# Mutating a minibinder against a Rieske domain-containing protein

The target was a Rieske domain-containing protein from Gammaproteobacteria.

Target sequence: MQRRNFFKACAGLSIAAVDITANRVEAKTKKPEKMRPQVGDLLVHYDIEEGIKPILVSELELYVEQTMAFPQDSISKIVRNGSRFNKVMVIRLDPEEMDEKTLANSVNGVVAYSAICTHQGCDVNAYLKDSKEFFCFCHLSRYDPLKQGHVTNGPAQRKLAMLPLEQIGDQLIVRKKFTRKPGPA

Starting binder sequence: QQEKNRALMRRYFRNMAEMLKDPEMRRLFDRWYEEQSEETLRRMENGDEEAFERFIRELEEMQRKERQQ

All structures and outcomes described here were predicted by computer, and none was measured in an experiment.

## 1. R11Y and E34A

The first variant changed two binder residues. R11, in helix 1, had formed a salt bridge with target E65, while E34, in helix 2, had no lasting contact with the target.

Predicted affinity increased, and this variant became the parent sequence. Y11 gave up the salt bridge and instead packed against target N125 and hydrogen-bonded to it, as a flat ring with a hydroxyl group can. A34 stayed off the interface, although alanine may have stabilized its helix. Because the mutations came together, neither could be given the credit.

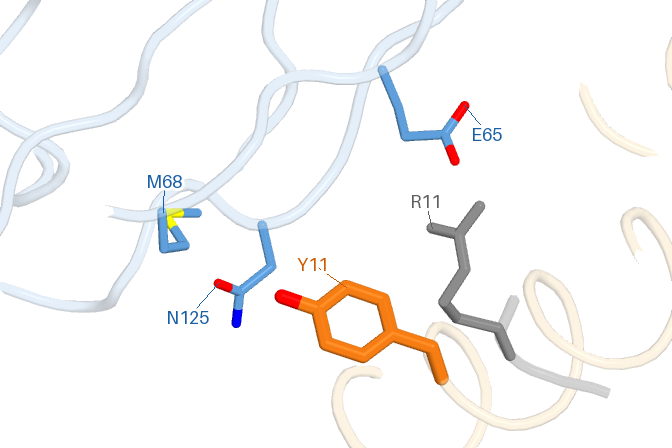
R11Y near target E65, M68 and N125, with the old side chain in gray, the new one in orange and target residues in blue. Dashes in these pictures mark polar contacts in a single prediction; some don't hold up in repeat predictions, and the text doesn't count them.

## 2. F29Q and F52V

Binder F29, in helix 2, had rested against target F7, C10 and A11. Binder F52, in helix 4, had packed on target F137.

The predicted effect of replacing both was strongly negative, and the parent was kept. The variant could not be placed on the target with confidence. Glutamine is polar and valine is much smaller than phenylalanine, so lost hydrophobic packing was a likely cause, although either mutation might have been responsible.

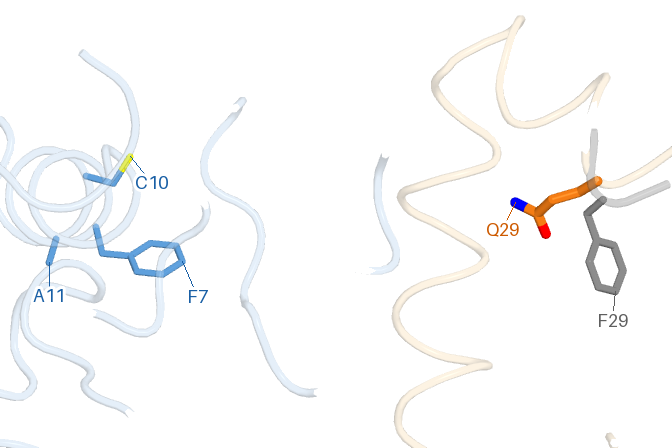
F29Q with target F7, C10 and A11.

## 3. M9F

This mutation put an aromatic ring in helix 1 of the binder, where M9 had made no consistent contact with the target.

The variant was predicted to bind worse and was dropped. F9 did reach target F6, and binder I56 gained packing on target F137. However, binder Y12 lost its contacts with target A126 and the backbone of Y127, and binder Y11 traded its hydrogen bond with N125 for one to that target residue's backbone. The rigid ring may have disturbed helix 1 at a cost that its new contact could not repay.

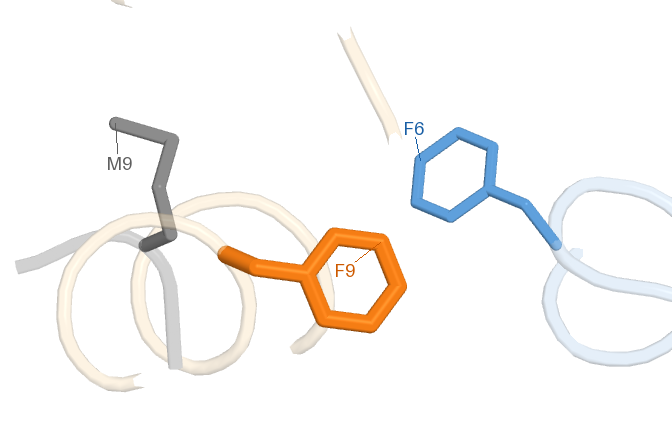
M9F with target F6.

## 4. E60R

Binder E60, in helix 4, had packed against target L140 and R142, formed a salt bridge with R142 and hydrogen-bonded to target N153. The mutation reversed its charge.

Predicted affinity decreased sharply, so the parent stood. No reliable binding arrangement emerged. A long, positive side chain beside target R142 would be expected to turn attraction into repulsion, and it could not accept hydrogen bonds as the carboxylate could.

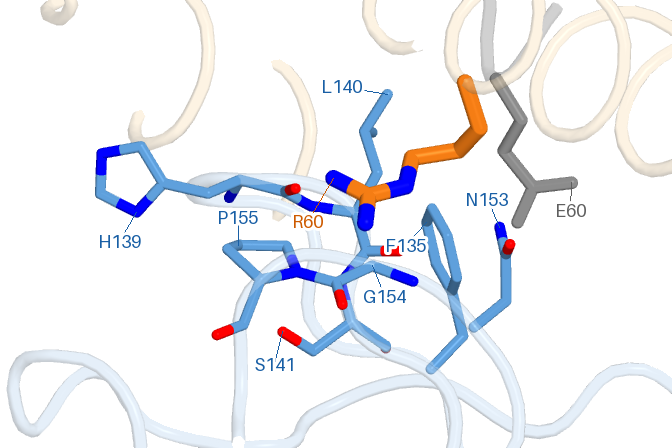
E60R, laid onto the parent's pose, with target F135, H139, L140, S141, N153, G154 and P155.

## 5. E18Q

Binder E18, in helix 1, had only grazed target C138. Glutamine kept its size and removed its charge.

The predicted effect was positive, and E18Q entered the parent sequence. Q18 also just brushed C138, but the binder shifted. Its Y11 now hydrogen-bonded to target E65 and the backbone of N125 and packed on A126, giving up its earlier N125 contacts, while its Y12 left A126. Removing a negative charge may have helped near acidic target residues, but the contacts at position 18 did not explain the gain.

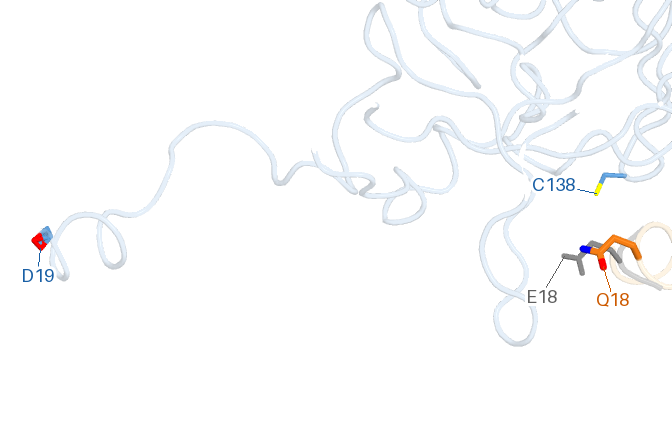
E18Q with target D19 and C138.

## 6. A7R

Binder A7, early in helix 1, had no persistent target contact. The mutation gave it a long, positively charged side chain.

Predicted affinity was essentially unchanged, and the parent was retained. The binder moved somewhat, but R7 found no stable partner. The position probably had enough open space around it to tolerate a larger residue.

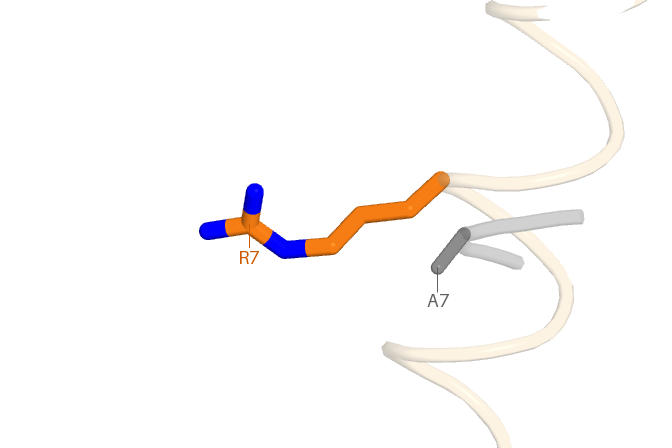
A7R, with no target residue close enough to be drawn.

## 7. L59N

Binder L59, in helix 4, had made only glancing contact with target L140. Asparagine is similar in size but polar.

This variant was predicted to bind far worse and was discarded. The binder adopted a different pose, in which N59 had no regular target contact. So light an original contact hardly accounted for the loss. Leucine may have supported the binder's own fold, since it suits both helices and hydrophobic cores better than asparagine does.

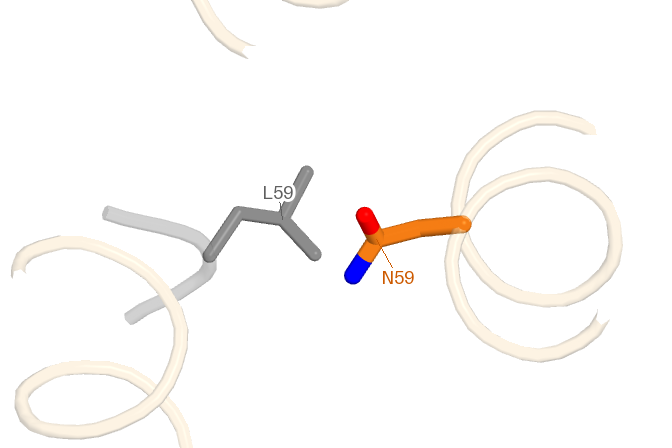
L59N, with the old binder laid onto the new pose and no target residue close enough to be drawn.

## 8. N15G

Binder N15, in helix 1, had packed on target F137. Glycine removed the side chain entirely.

The predicted effect was neutral, so the parent stayed as it was. G15 lay only lightly against target N125 and F137, and the binder shifted. Its L8 gained packing on target E65, and its Y12 regained target A126 and the Y127 backbone, while its Y11 lost E65, A126 and the N125 backbone. These gains and losses may have roughly cancelled.

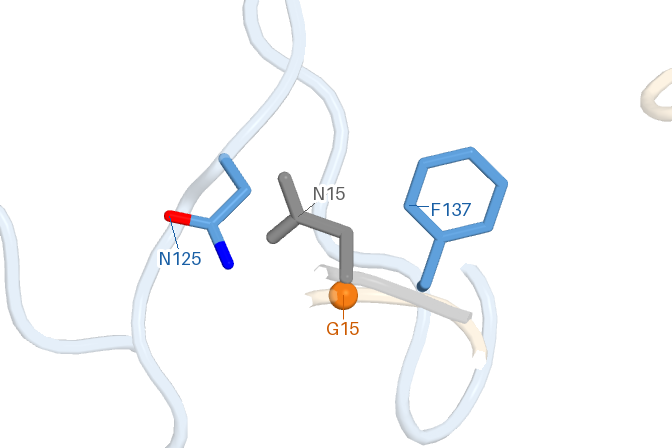
N15G, with the old binder laid onto the new pose, near target N125 and F137.

## 9. E53L and E60D

Both mutations fell in helix 4 of the binder. E53 had pressed against target D130, bringing two negative charges together. E60 had packed on target L140 and R142, with its salt bridge to R142 and hydrogen bond to N153.

Predicted affinity decreased greatly, and the pair was not adopted. The modelled complex was too uncertain to assign contacts. Aspartate keeps the charge of glutamate but is one carbon shorter, so D60 may have fallen short of its partners. This variant alone could not separate that effect from the effect of L53.

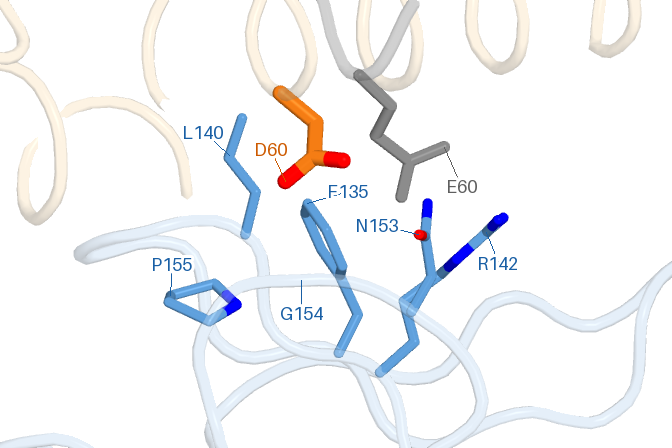
E60D with target F135, L140, R142, N153, G154 and P155.

## 10. E60F

Here phenylalanine replaced binder E60, the helix 4 residue that had engaged target L140, R142 and N153.

The predicted effect was severely negative, leaving the parent in place. Again there was no trustworthy pose. A ring could in principle pack on L140, but it could supply neither the salt bridge nor the hydrogen bond. Taken with arginine and aspartate, this suggested that the site needed both the negative charge and the reach of glutamate.

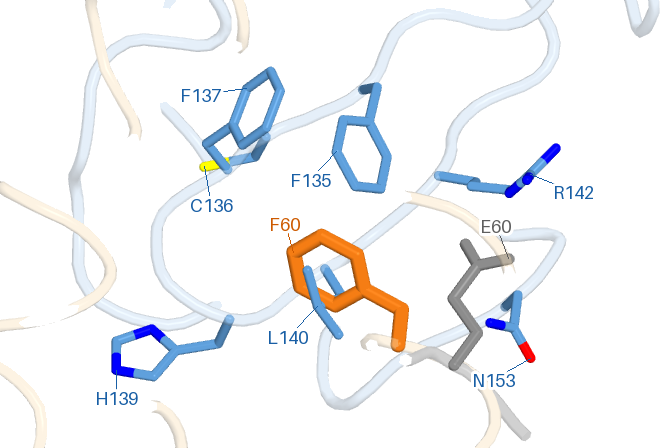
E60F, laid onto the parent's pose, with target F135, C136, F137, H139, L140, R142 and N153.

## 11. N15G and E53L

This variant combined two earlier mutations. Binder N15, in helix 1, had rested on target F137, and binder E53, in helix 4, had sat against the like-charged target D130.

It was predicted to bind better, and both mutations were carried forward. L53 packed on target L128 and D130, while G15 skimmed target N125 and F137. As the pose shifted, binder F52 gained packing on target F137 and binder R57 formed a salt bridge with target D130. Binder Y11 lost its hydrogen bonds to target E65 and the N125 backbone, and binder E60 lost its packing on target R142.

Since N15G alone had been neutral, E53L was the likelier source of the gain, probably by replacing repulsion with hydrophobic contact. That also pointed to E60D as the problem in variant 9.

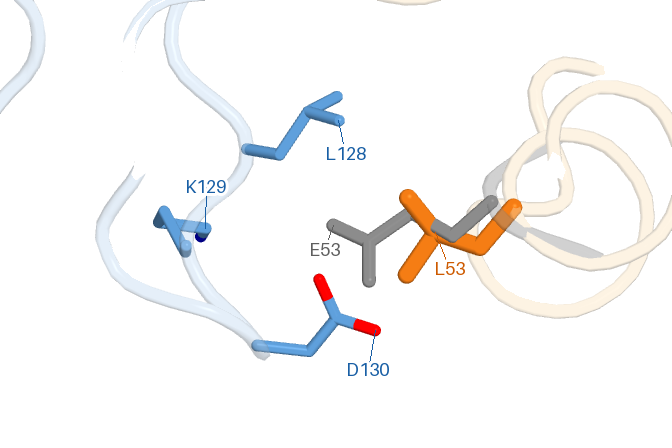
E53L with target L128, K129 and D130.

## 12. Y11R and D22S

By now binder Y11, in helix 1, was only just in contact with target N125. Binder D22, in the loop after that helix, had hydrogen-bonded to target H139.

Predicted affinity increased with the pair, which became part of the parent sequence. The restored R11 did not resume its original salt bridge with target E65. In a shifted pose, it hydrogen-bonded to the backbone of target Q66 and N125 and packed on M68 and N125. S22 kept only faint contact with H139. Binder Y12 gained target N125 and binder I56 gained target L128, while binder F52 lost target F137.

Arginine's long, flexible side chain may have suited this pose better than the starting one, though its contribution could not be separated from that of S22.

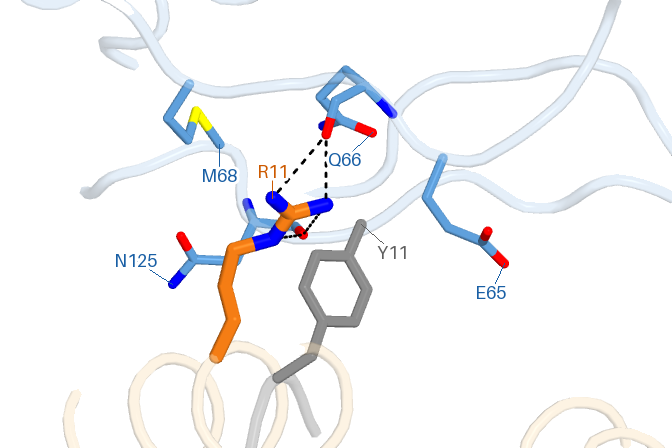
Y11R, with the old binder laid onto the new pose, near target E65, Q66, M68 and N125.

## 13. A7R

A7R was tried again in the updated parent, where binder A7 in helix 1 still had no sustained target contact.

Predicted affinity held about level, and the mutation was left out. This time R7 packed on target E50 and formed a salt bridge with it. Meanwhile, binder E60 lost its hydrogen bond to target N153, and binder Q63 lost its bond to the target's H139 backbone. Those losses may have offset the new ion pair, and exposed salt bridges often add little because water competes for both charges.

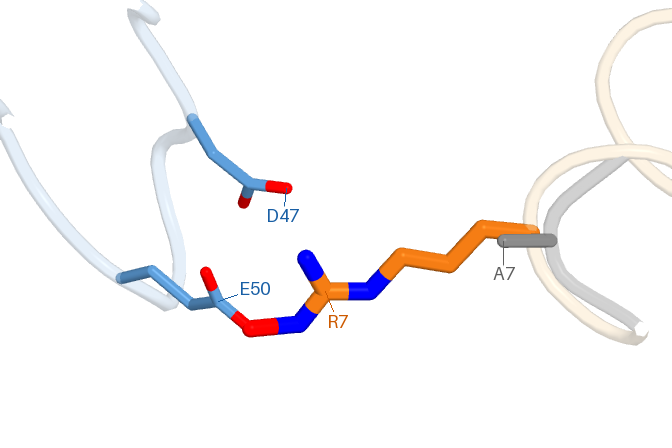
A7R with target D47 and E50.

## 14. R14P and E49R

Binder R14, in helix 1, had brushed target N125. Binder E49, in helix 4, had been in marginal contact with target K129.

The predicted effect was negative, so neither mutation was kept. P14 had no dependable target contact, whereas R49 formed a salt bridge with target E65 and packed on K129. The binder shifted and its F52 regained target F137, but its R11 lost packing on target M68 and N125, and its L53 lost target L128. Proline lacks the backbone hydrogen that a helix needs and may have distorted helix 1, although placing R49 beside a positive lysine could also have hurt.

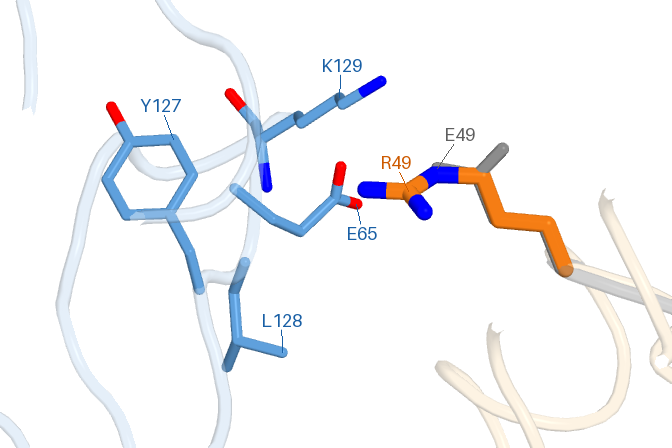
E49R, with the old binder laid onto the new pose, near target E65, Y127, L128 and K129.

## 15. I56V

Binder I56, in helix 4, had packed on target L128, F135 and F137. Valine is also branched and hydrophobic but has one carbon fewer.

The variant was predicted to bind better and replaced the parent. V56 kept L128 and F135 and released F137, while nearby binder F52 gained packing on both L128 and F137. Trimming the side chain probably gave that ring room to settle against the target.

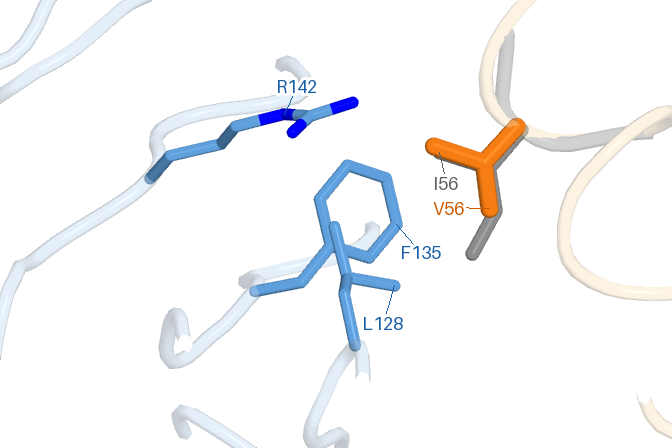
I56V, with the old binder laid onto the new pose, near target L128, F135 and R142.

## The final design

Variant 15 was the best design overall. It had a confidently modelled interface and was predicted to bind far better than the starting sequence. It carried N15G, E18Q, D22S, E34A, E53L and I56V, with position 11 back at arginine.

Final binder sequence: QQEKNRALMRRYFRGMAQMLKSPEMRRLFDRWYAEQSEETLRRMENGDEEAFLRFVRELEEMQRKERQQ

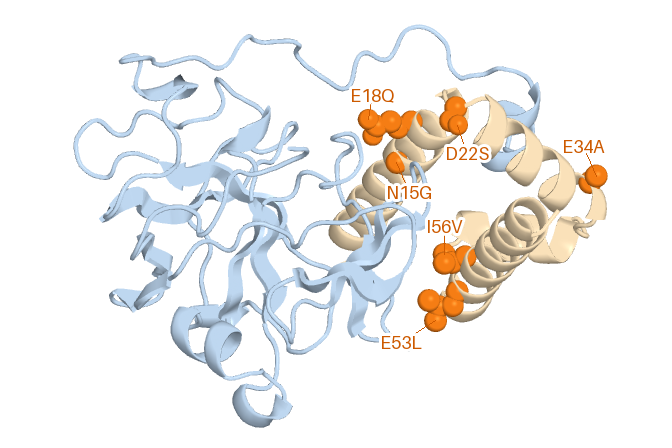
The final complex, with the target in pale blue, the binder in pale orange and side chains that differ from the start as orange spheres.

## What the predictions favor for this target

The predictions favored hydrophobic cover on two target surfaces. Around target L128, F135 and F137, the preferred set was aromatic F52, leucine at 53 and a compact valine at 56, with binder Y12, M16 and M19 also covering F137. The target's N-terminal helix, including F6, F7, C10 and A11, was met by binder F13, M16, F29, Y33, L41 and M44. Of these residues on the second surface, only F29 was mutated, and only together with F52.

Among polar positions, the clearest preference was for glutamate at binder position 60, facing target R142 and N153, beside a leucine at 59 that packed on target L140. Binder R11 and Q63 hydrogen-bonded to the target backbone, and binder R57 paired with target D130. Neutral glutamine was preferred to glutamate at binder position 18, while position 15 tolerated glycine and position 7 tolerated arginine.

The predictions argued against replacing binder E60, putting asparagine at 59, removing the rings at 29 and 52 together, or adding a ring at 9. Less directly, they argued against an acid at 53 facing target D130, and against proline at 14 combined with arginine at 49. They favored a new contact only when it outweighed what was lost elsewhere in the interface.